# Side-chain changes in a minibinder against PilT

The target is twitching motility protein PilT from Lachnospiraceae, possibly a single domain of it: MLLINKLFILILKEGFTMVNIVCGEKGKGKTKVILEKANEAVKTSGGNVVFLDKDLAHMYELNNKIRLINVKDFFVANSSEFVGFICGIVSQDHDLEAIFLDSFLKISCTDKDTMKPVLDKIIQVADKYSVDIILSLSVKSEDVPEEYKHNVLVSL

The starting design is a 70-residue minibinder: NEMEEKDKKSFKKFLSNLIKFLELSKEVLKIMKEEKASPEEVKIALEMIEAEAIRMYKMYVNRLKRRRRQ

Co-folded model of the target and the binder:
């Protein structure tokens, strides 16, 4: 480590990365946080905001300008299909600015041991298409892959 | 008309984020002064700050370009 590396990690923790993680064990309040961030984002966004979830339970907690998608309504049965689904959303919406991914492990069909390759692809999508991606991840911060610990915005 | 309002919101968001980044960058440099950072460490920090600011601008431009497709 150098002093410079510590300072840039601090800068990145202020949410200046394209991909941001809300992590914590089940029941710690991640969904409330990601809903609040989505509702705030749509107020300041010049482009479209999409929210992906495993069901529609939070439909009435989201601003109606946010497009809520129940991933389980579609043929997404593995992580490769999930990445394709994300790319499909990006390709059809030229004004897409932000994607919120609630219940990331469930909708991406991964677990703490298999999520890294999907996160790698999510980073590439965000960078290539200039789309903000915020995801909720049901793991402790210690279980977030080391290279993505600086992407943790909130640890509950 | 509607497109112009979207563009204004996107630019305002970009400027707001840039201002916040520059304010944090100022705090980083203050810390480097207090920790007696070497001239080489300061140079590297300035290069990183510049690169990040330019990246934020390029992302803003890319979003506008994507909005105009089709």
């Amino acid at each position: 480590m150098l002093l410079i590396n510590k300072l840039f990690i601090l800068i990145l923790k202020e949410g200046f990365t394209m991909v941001n993680i809300v992590c914590g064990e089940k029941g710690k309040g991640k969904t409330k946080v990601i809903l609040e961030k989505a509702n705030e984002a749509v107020k300041t966004s010049g482009g479209n905001v999409v929210f992906l979830d495993k069901d529609l339970a939070h439909m009435y907690e989201l601003n109606n300008k946010i497009r809520l998608i129940n991933v389980k309504d579609f043929f997404v049965a593995n992580s490769s299909e999930f990445v394709g689904f994300i790319c499909g959303i990006v390709s059809q919406d030229h004004d897409l600015e932000a994607i919120f991914l609630d219940s990331f492990l469930k909708i991406s069909c991964t677990d703490k041991d298999t999520m890294k390759p999907v996160l790698d692809k999510i980073i590439q999508v965000a960078d290539k298409y200039s789309v903000d991606i915020i995801l909720s991840l049901s793991v402790k911060s210690e279980d977030v892959p080391e290279e993505y610990k600086h992407n943790v915005l909130v640890s509950l | 008309n509607e497109m112009e309002e979207k563009d204004k919101k996107s630019f305002k968001k970009f400027l707001s984020n840039l201002i916040k980044f520059l304010e944090l960058s100022k705090e980083v440099l203050k810390i480097m002064k207090e920790e007696k950072a070497s001239p080489e460490e300061v140079k590297i920090a300035l290069e990183m700050i510049e690169a990040e600011a330019i990246r934020m601008y390029k992302m803003y431009v890319n979003r506008l370009k994507r909005r105009r497709r089709q």

The binder's two helices span a hydrophobic patch, including target Ile4, Leu7, Phe8, Ile11 and Phe16, and a polar region around target Gly46, His94, Asp95, Glu97, Ser130 and Asp132. All structures and binding outcomes here come from computational prediction, not measurement. Each candidate is compared with the parent sequence, the best design up to that point.

## 1. Lys13Arg, Arg63His, Arg66Val

Lys13Arg, Arg63His and Arg66Val together probably cause a large loss in predicted affinity. In the parent, binder Lys13 and Arg63 form salt bridges with target Glu97 and Asp132, while binder Arg66 hydrogen-bonds to the backbone of target Val90. The candidate cannot be placed reliably on the target. Losing long cationic side chains at 63 and 66 is a plausible cause, though no change is isolated.

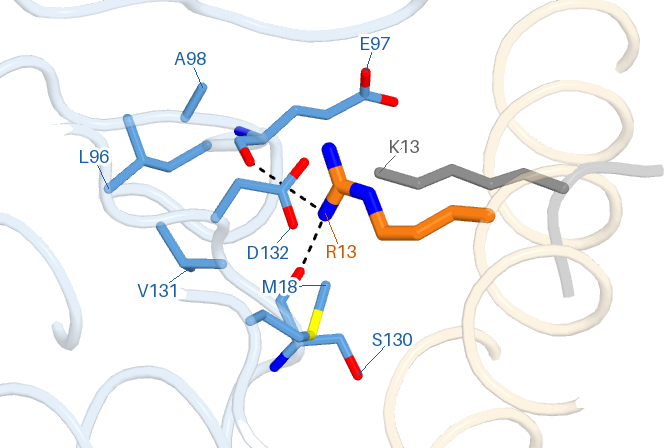
Lys13Arg near target Glu97 and Asp132, with the old side chain gray, the new one orange and target residues blue. In every panel, a dashed line is a polar contact in that particular model; only those that persist from model to model count as bonds in the text.

## 2. Met59Ile, Asn62Asp, Arg67Phe

With Met59Ile, Asn62Asp and Arg67Phe, the modelled complex seems more loosely bound. On helix 2, Ile59 still touches target Met18, and Asp62 keeps the hydrogen bond to target Ser130. Phe67 rests against target Gly47 and Asp95, but gives up arginine's salt bridge to Asp95 and the hydrogen bonds to the target backbone. An aromatic ring probably suits this acidic loop poorly.

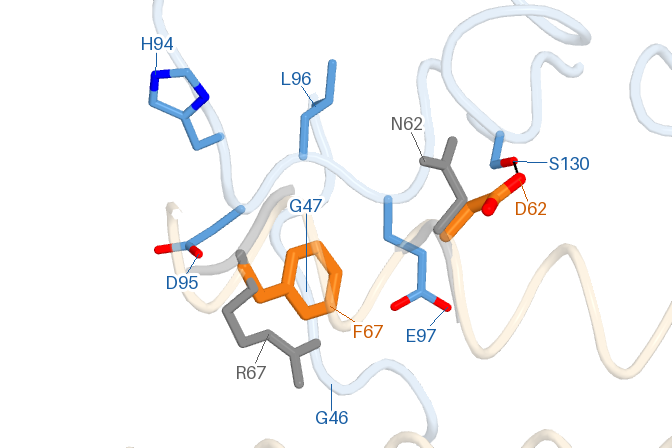
Arg67Phe and Asn62Asp with target Gly46, His94, Asp95 and Ser130.

## 3. Lys6Asn

If Lys6Asn goes ahead, the parent sequence is predicted to be the far better binder. Lys6, early in helix 1, lies against target Gly46 and pairs with target Asp95. With the shorter, neutral asparagine, no dependable binding arrangement emerges. This single change suggests that the charge or reach of lysine helps anchor the binder.

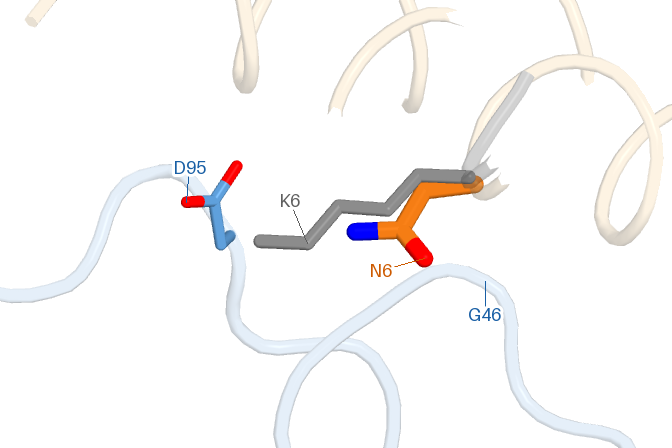
Lys6Asn beside target Gly46 and Asp95.

## 4. Lys43Ala

Lys43Ala probably makes no real difference to predicted affinity. Neither residue at this position in binder helix 2 touches the target consistently, which fits the neutral result. The parent keeps its lysine.

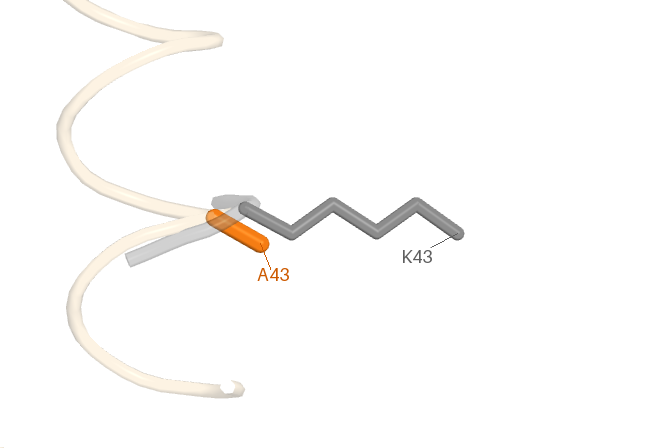
Lys43Ala, with no target residue close enough to be drawn.

## 5. Met56Gln

With Met56Gln, the modelled complex seems about as tightly bound. Both side chains only graze target Phe16 from helix 2, so the more polar glutamine apparently has little packing to disturb. The change is not carried forward.

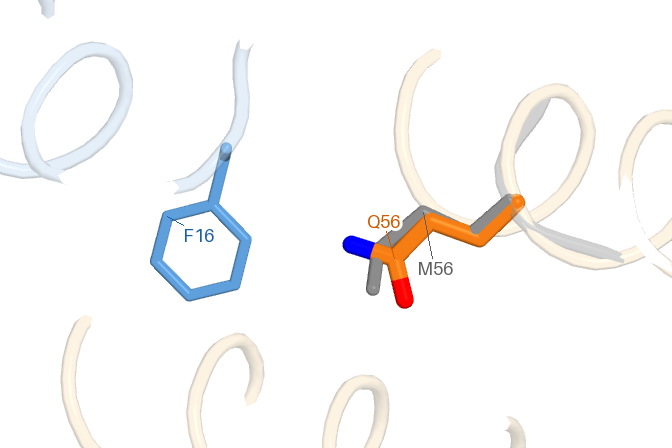
Met56Gln near target Phe16.

## 6. Asn17Lys, Ala45Met, Arg69Leu

Given Asn17Lys, Ala45Met and Arg69Leu, the parent sequence is predicted to be outperformed. In helix 2, Ala45 hardly reaches target Phe8, whereas the longer Met45 packs against both Phe8 and Ile4. Leu69 stays against target His94 and adds a hydrogen bond through the backbone, while Lys17 makes only marginal contact. Better hydrophobic coverage may outweigh the lost salt bridge between binder Arg63 and target Asp132, although the contributions cannot be separated. All three changes enter the parent.

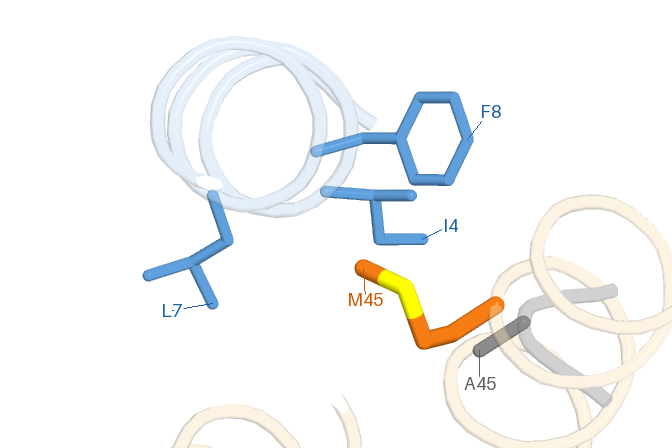
Ala45Met with target Ile4, Leu7 and Phe8.

## 7. Phe21Leu

The computed result for Phe21Leu is a probable loss in affinity. From helix 1, Phe21 spans target Ile11 and Phe16, but leucine retains only Phe16. The smaller side chain likely leaves this part of the hydrophobic patch underfilled in the current parent.

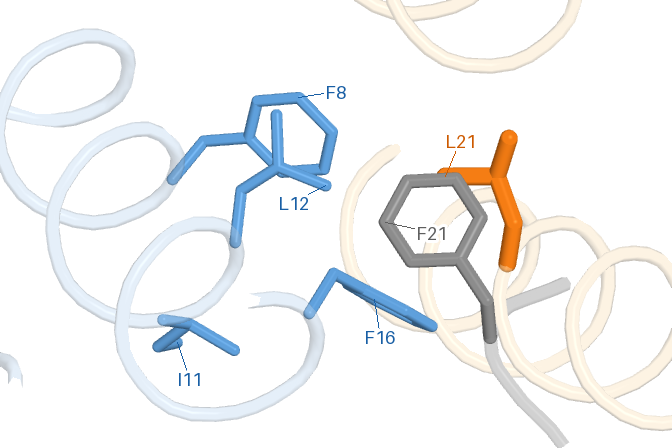
Phe21Leu with target Phe8, Ile11, Leu12 and Phe16.

## 8. Ile31Thr, Ile49Ala, Arg55Val

With Ile31Thr, Ile49Ala and Arg55Val, the predicted complex seems less tightly bound. Thr31 loses isoleucine's packing against target Leu7 and merely brushes target Leu3. Ala49 gives up a faint contact with target Phe8, and Val55 has no side-chain donor to replace arginine's hydrogen bond to the backbone of target Phe16. Each change removes an interaction, so any of them could contribute.

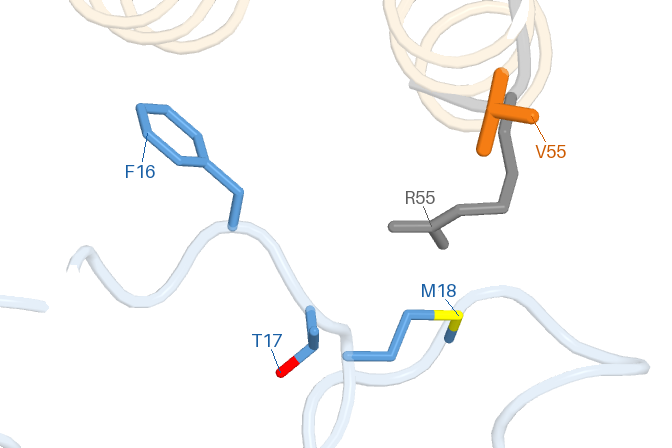
Arg55Val near target Phe16, Thr17 and Met18.

## 9. Phe21Tyr, Glu52Asp, Leu69Pro

If Phe21Tyr, Glu52Asp and Leu69Pro go ahead, the parent is expected to bind far better than the candidate. Tyr21 keeps target Ile11 but trades Phe16 for Gly15, and binder Lys20 and Leu24 also lose Phe16. The shorter Asp52 no longer packs against target Phe8. Pro69 loses contact with target His94, perhaps because proline lacks an amide hydrogen and disrupts helices. Both regions of the interface thus lose contacts.

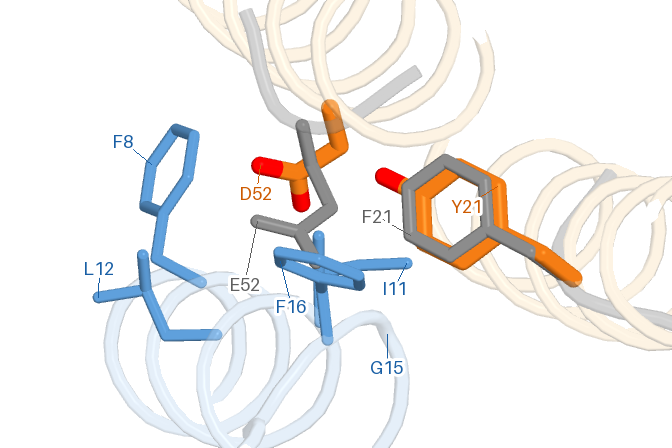
Phe21Tyr and Glu52Asp with target Phe8, Ile11, Gly15 and Phe16.

## 10. Lys8Glu, Glu27Lys, Leu69Arg

Lys8Glu, Glu27Lys and Leu69Arg probably lower predicted affinity. The charge reversals in helix 1 make no persistent target contact, before or after. Arg69 keeps the backbone hydrogen bond to target His94 but loses leucine's packing there. This hints that leucine fits better, although indirect effects of the charge reversals remain possible.

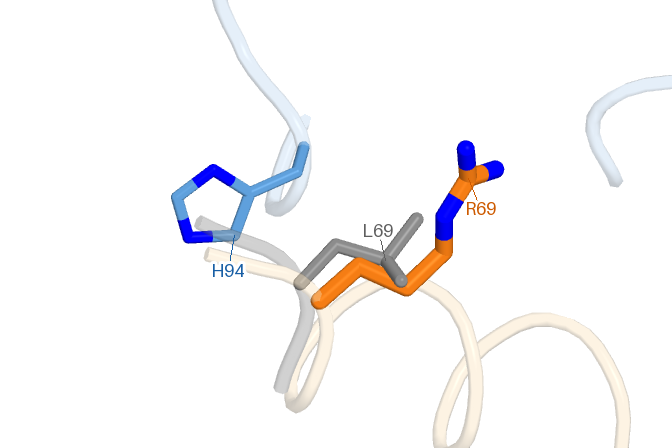
Leu69Arg beside target His94.

## 11. Glu52Met, Arg63Leu, Arg67Met

With Glu52Met, Arg63Leu and Arg67Met, the modelled complex seems much more loosely bound. In this comparison, the parent's Arg63 and Arg67 both pair with target Asp95 and hydrogen-bond to nearby target backbone. Their nonpolar replacements make no lasting contact, and the binder shifts position. Met52 exchanges target Phe8 for Ile11 and Phe16, which apparently cannot compensate for the lost polar network.

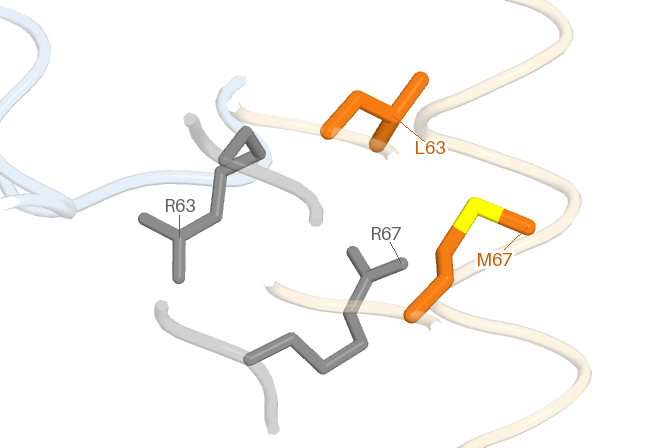
Arg63Leu and Arg67Met, with the old binder laid onto the new pose and no target residue close enough to be drawn.

## 12. Met59Val

Should Met59Val go ahead, the parent sequence is predicted to be outperformed. Valine keeps the packing against target Met18 and gives up target Ser130. Elsewhere, binder Lys17 and Met56 settle against target Phe16 and binder Lys9 against target Thr44, while binder Lys13 loses its salt bridge to target Asp132. The compact side chain may let the helices seat better, though its own contacts do not explain the gain. Val59 is carried forward.

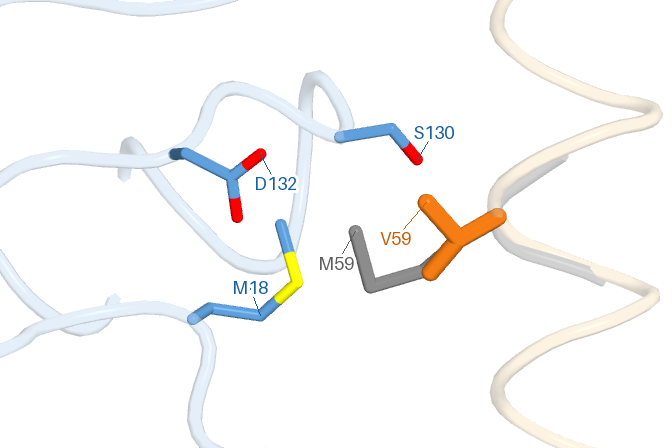
Met59Val with target Met18, Ser130 and Asp132.

## 13. Met32Ile, Arg63Tyr, Leu69Ala

The prediction for Met32Ile, Arg63Tyr and Leu69Ala is a probable large loss in affinity. In the parent, Met32 packs against target Leu7, Leu69 against target His94, and Arg63 bridges target Glu97 and Asp132. The candidate has no trustworthy placement, so its contacts are unknown. Tyrosine cannot supply the positive charge at 63, a likely but unisolated cause.

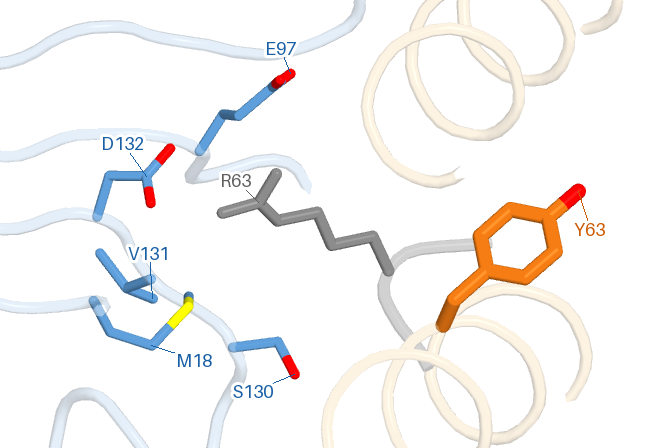
Arg63Tyr near target Glu97, Ser130 and Asp132.

## 14. Lys17Arg, Arg67Lys, Gln70His

With Lys17Arg, Arg67Lys and Gln70His, the computed complex seems far more loosely bound. Arg17 adds a hydrogen bond to the backbone of target Gly15, and His70 touches target His94 as glutamine does. Lys67 still bonds to target Gly46, but loses the salt bridge to target Asp95 and the backbone link to His94. Binder Lys9 also loses its hydrogen bond to target Lys43. Position 67 may need arginine's broad guanidinium group as well as its charge.

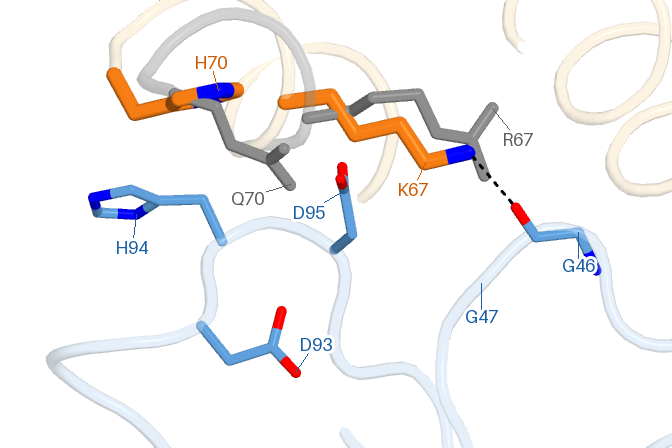
Arg67Lys and Gln70His with target Gly46, His94 and Asp95.

## 15. Phe21Leu, Val28Ile, Met32Leu

If Phe21Leu, Val28Ile and Met32Leu are applied, the parent is expected to remain the better binder. Along helix 1, Ile28 preserves packing against target Leu7 and Ile11, and Leu32 against Leu7. Leu21 keeps target Phe16 but loses Phe8 and Ile11. As in candidate 7, nothing else moves in to cover that surface, which probably accounts for the decline.

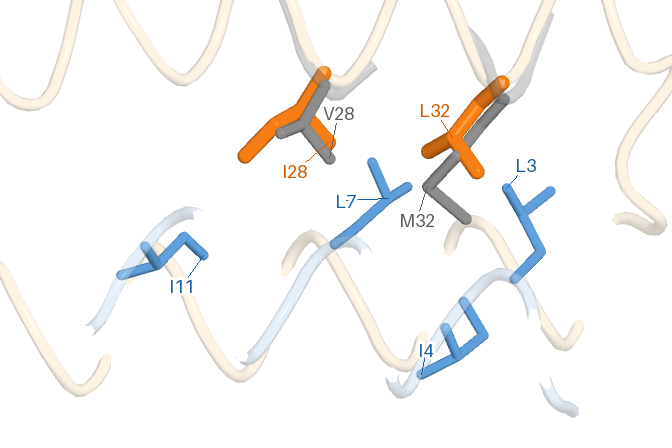
Val28Ile and Met32Leu with target Leu3, Ile4, Leu7 and Ile11.

## 16. Glu41Lys, Glu52His, Arg63Met

Glu41Lys, Glu52His and Arg63Met probably bring a large drop in predicted affinity. Lys41 almost loses contact with target Ile4. His52 keeps target Phe8 and hydrogen-bonds to the backbone of target Phe16, while binder Arg55 loses its bond there. Met63 still lies against target Glu97, but the salt bridges and the hydrogen bond to target Ser130 disappear. Length without charge appears insufficient at 63.

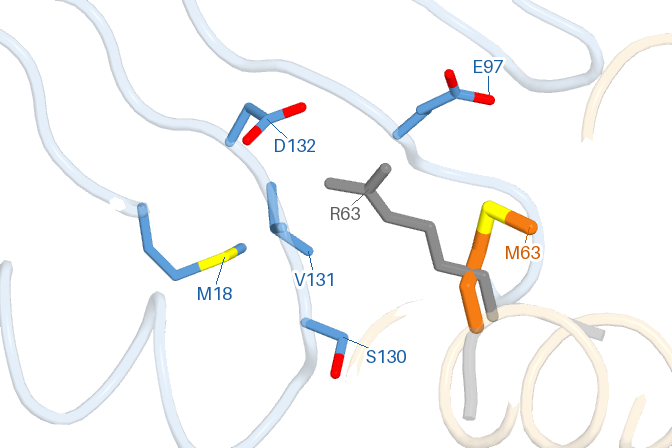
Arg63Met near target Glu97, Ser130 and Asp132.

## 17. Phe21Leu, Met48Phe, Glu52Leu

With Phe21Leu, Met48Phe and Glu52Leu, the modelled complex seems more tightly bound. Leu21 again keeps only target Phe16, but Phe48 now covers target Phe8, Ile11 and Leu12, where methionine reaches only Phe8. Leu52 gives up Phe8 and removes a charge from the patch, touching it only lightly. Binder Lys17 and Lys20 gain hydrogen bonds to the backbone of target Gly15 and Glu14, respectively. The ring at 48 plausibly takes over from the ring at 21, explaining why leucine is now tolerated. All three changes are kept.

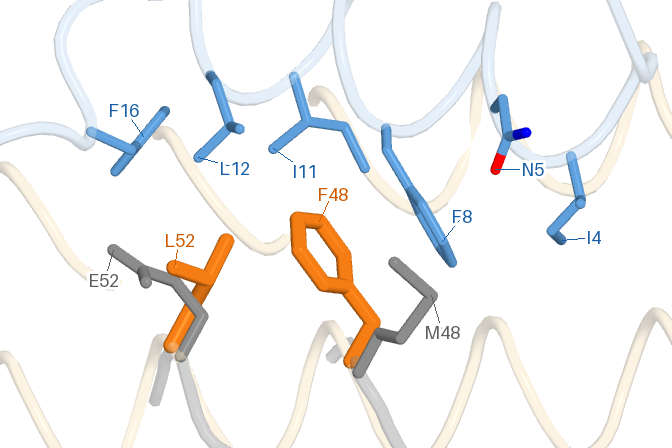
Met48Phe and Glu52Leu with target Phe8, Ile11, Leu12 and Phe16.

## Final design

Candidate 17 is the best overall, with a confidently modelled interface and far better predicted binding than the start. It carries Asn17Lys, Phe21Leu, Ala45Met, Met48Phe, Glu52Leu, Met59Val and Arg69Leu.

Its sequence is: NEMEEKDKKSFKKFLSKLIKLLELSKEVLKIMKEEKASPEEVKIMLEFIEALAIRMYKVYVNRLKRRRLQ

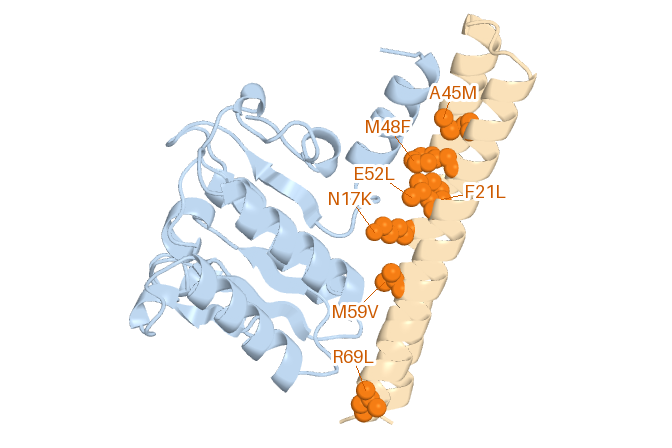
The final complex, with the target pale blue, the binder pale orange and side chains that differ from the start as orange spheres.

## What the target wants from a binder

At the polar region, the predictions favor long, positively charged side chains: binder Lys6 and Arg67 for target Asp95, Lys13 for target Glu97, and Arg63 for target Glu97 and Asp132. Binder Arg55 and Arg66 add hydrogen bonds to the target backbone. The evidence is most direct for Lys6. Every candidate replacing Arg63 or Arg67 is predicted to bind worse, though always alongside other changes.

At the hydrophobic patch, the predictions favor continuous nonpolar coverage from binder Leu24, Val28, Ile31, Met32 and Met45, with a phenylalanine at 21 or 48 reaching target Phe8 and Ile11. They also favor compact Val59 against target Met18 and, less certainly, Leu69 against target His94.

The changes to avoid are those that neutralize or shorten the cationic anchors, shrink position 21 without filling the space it leaves, or possibly place proline near the end of helix 2.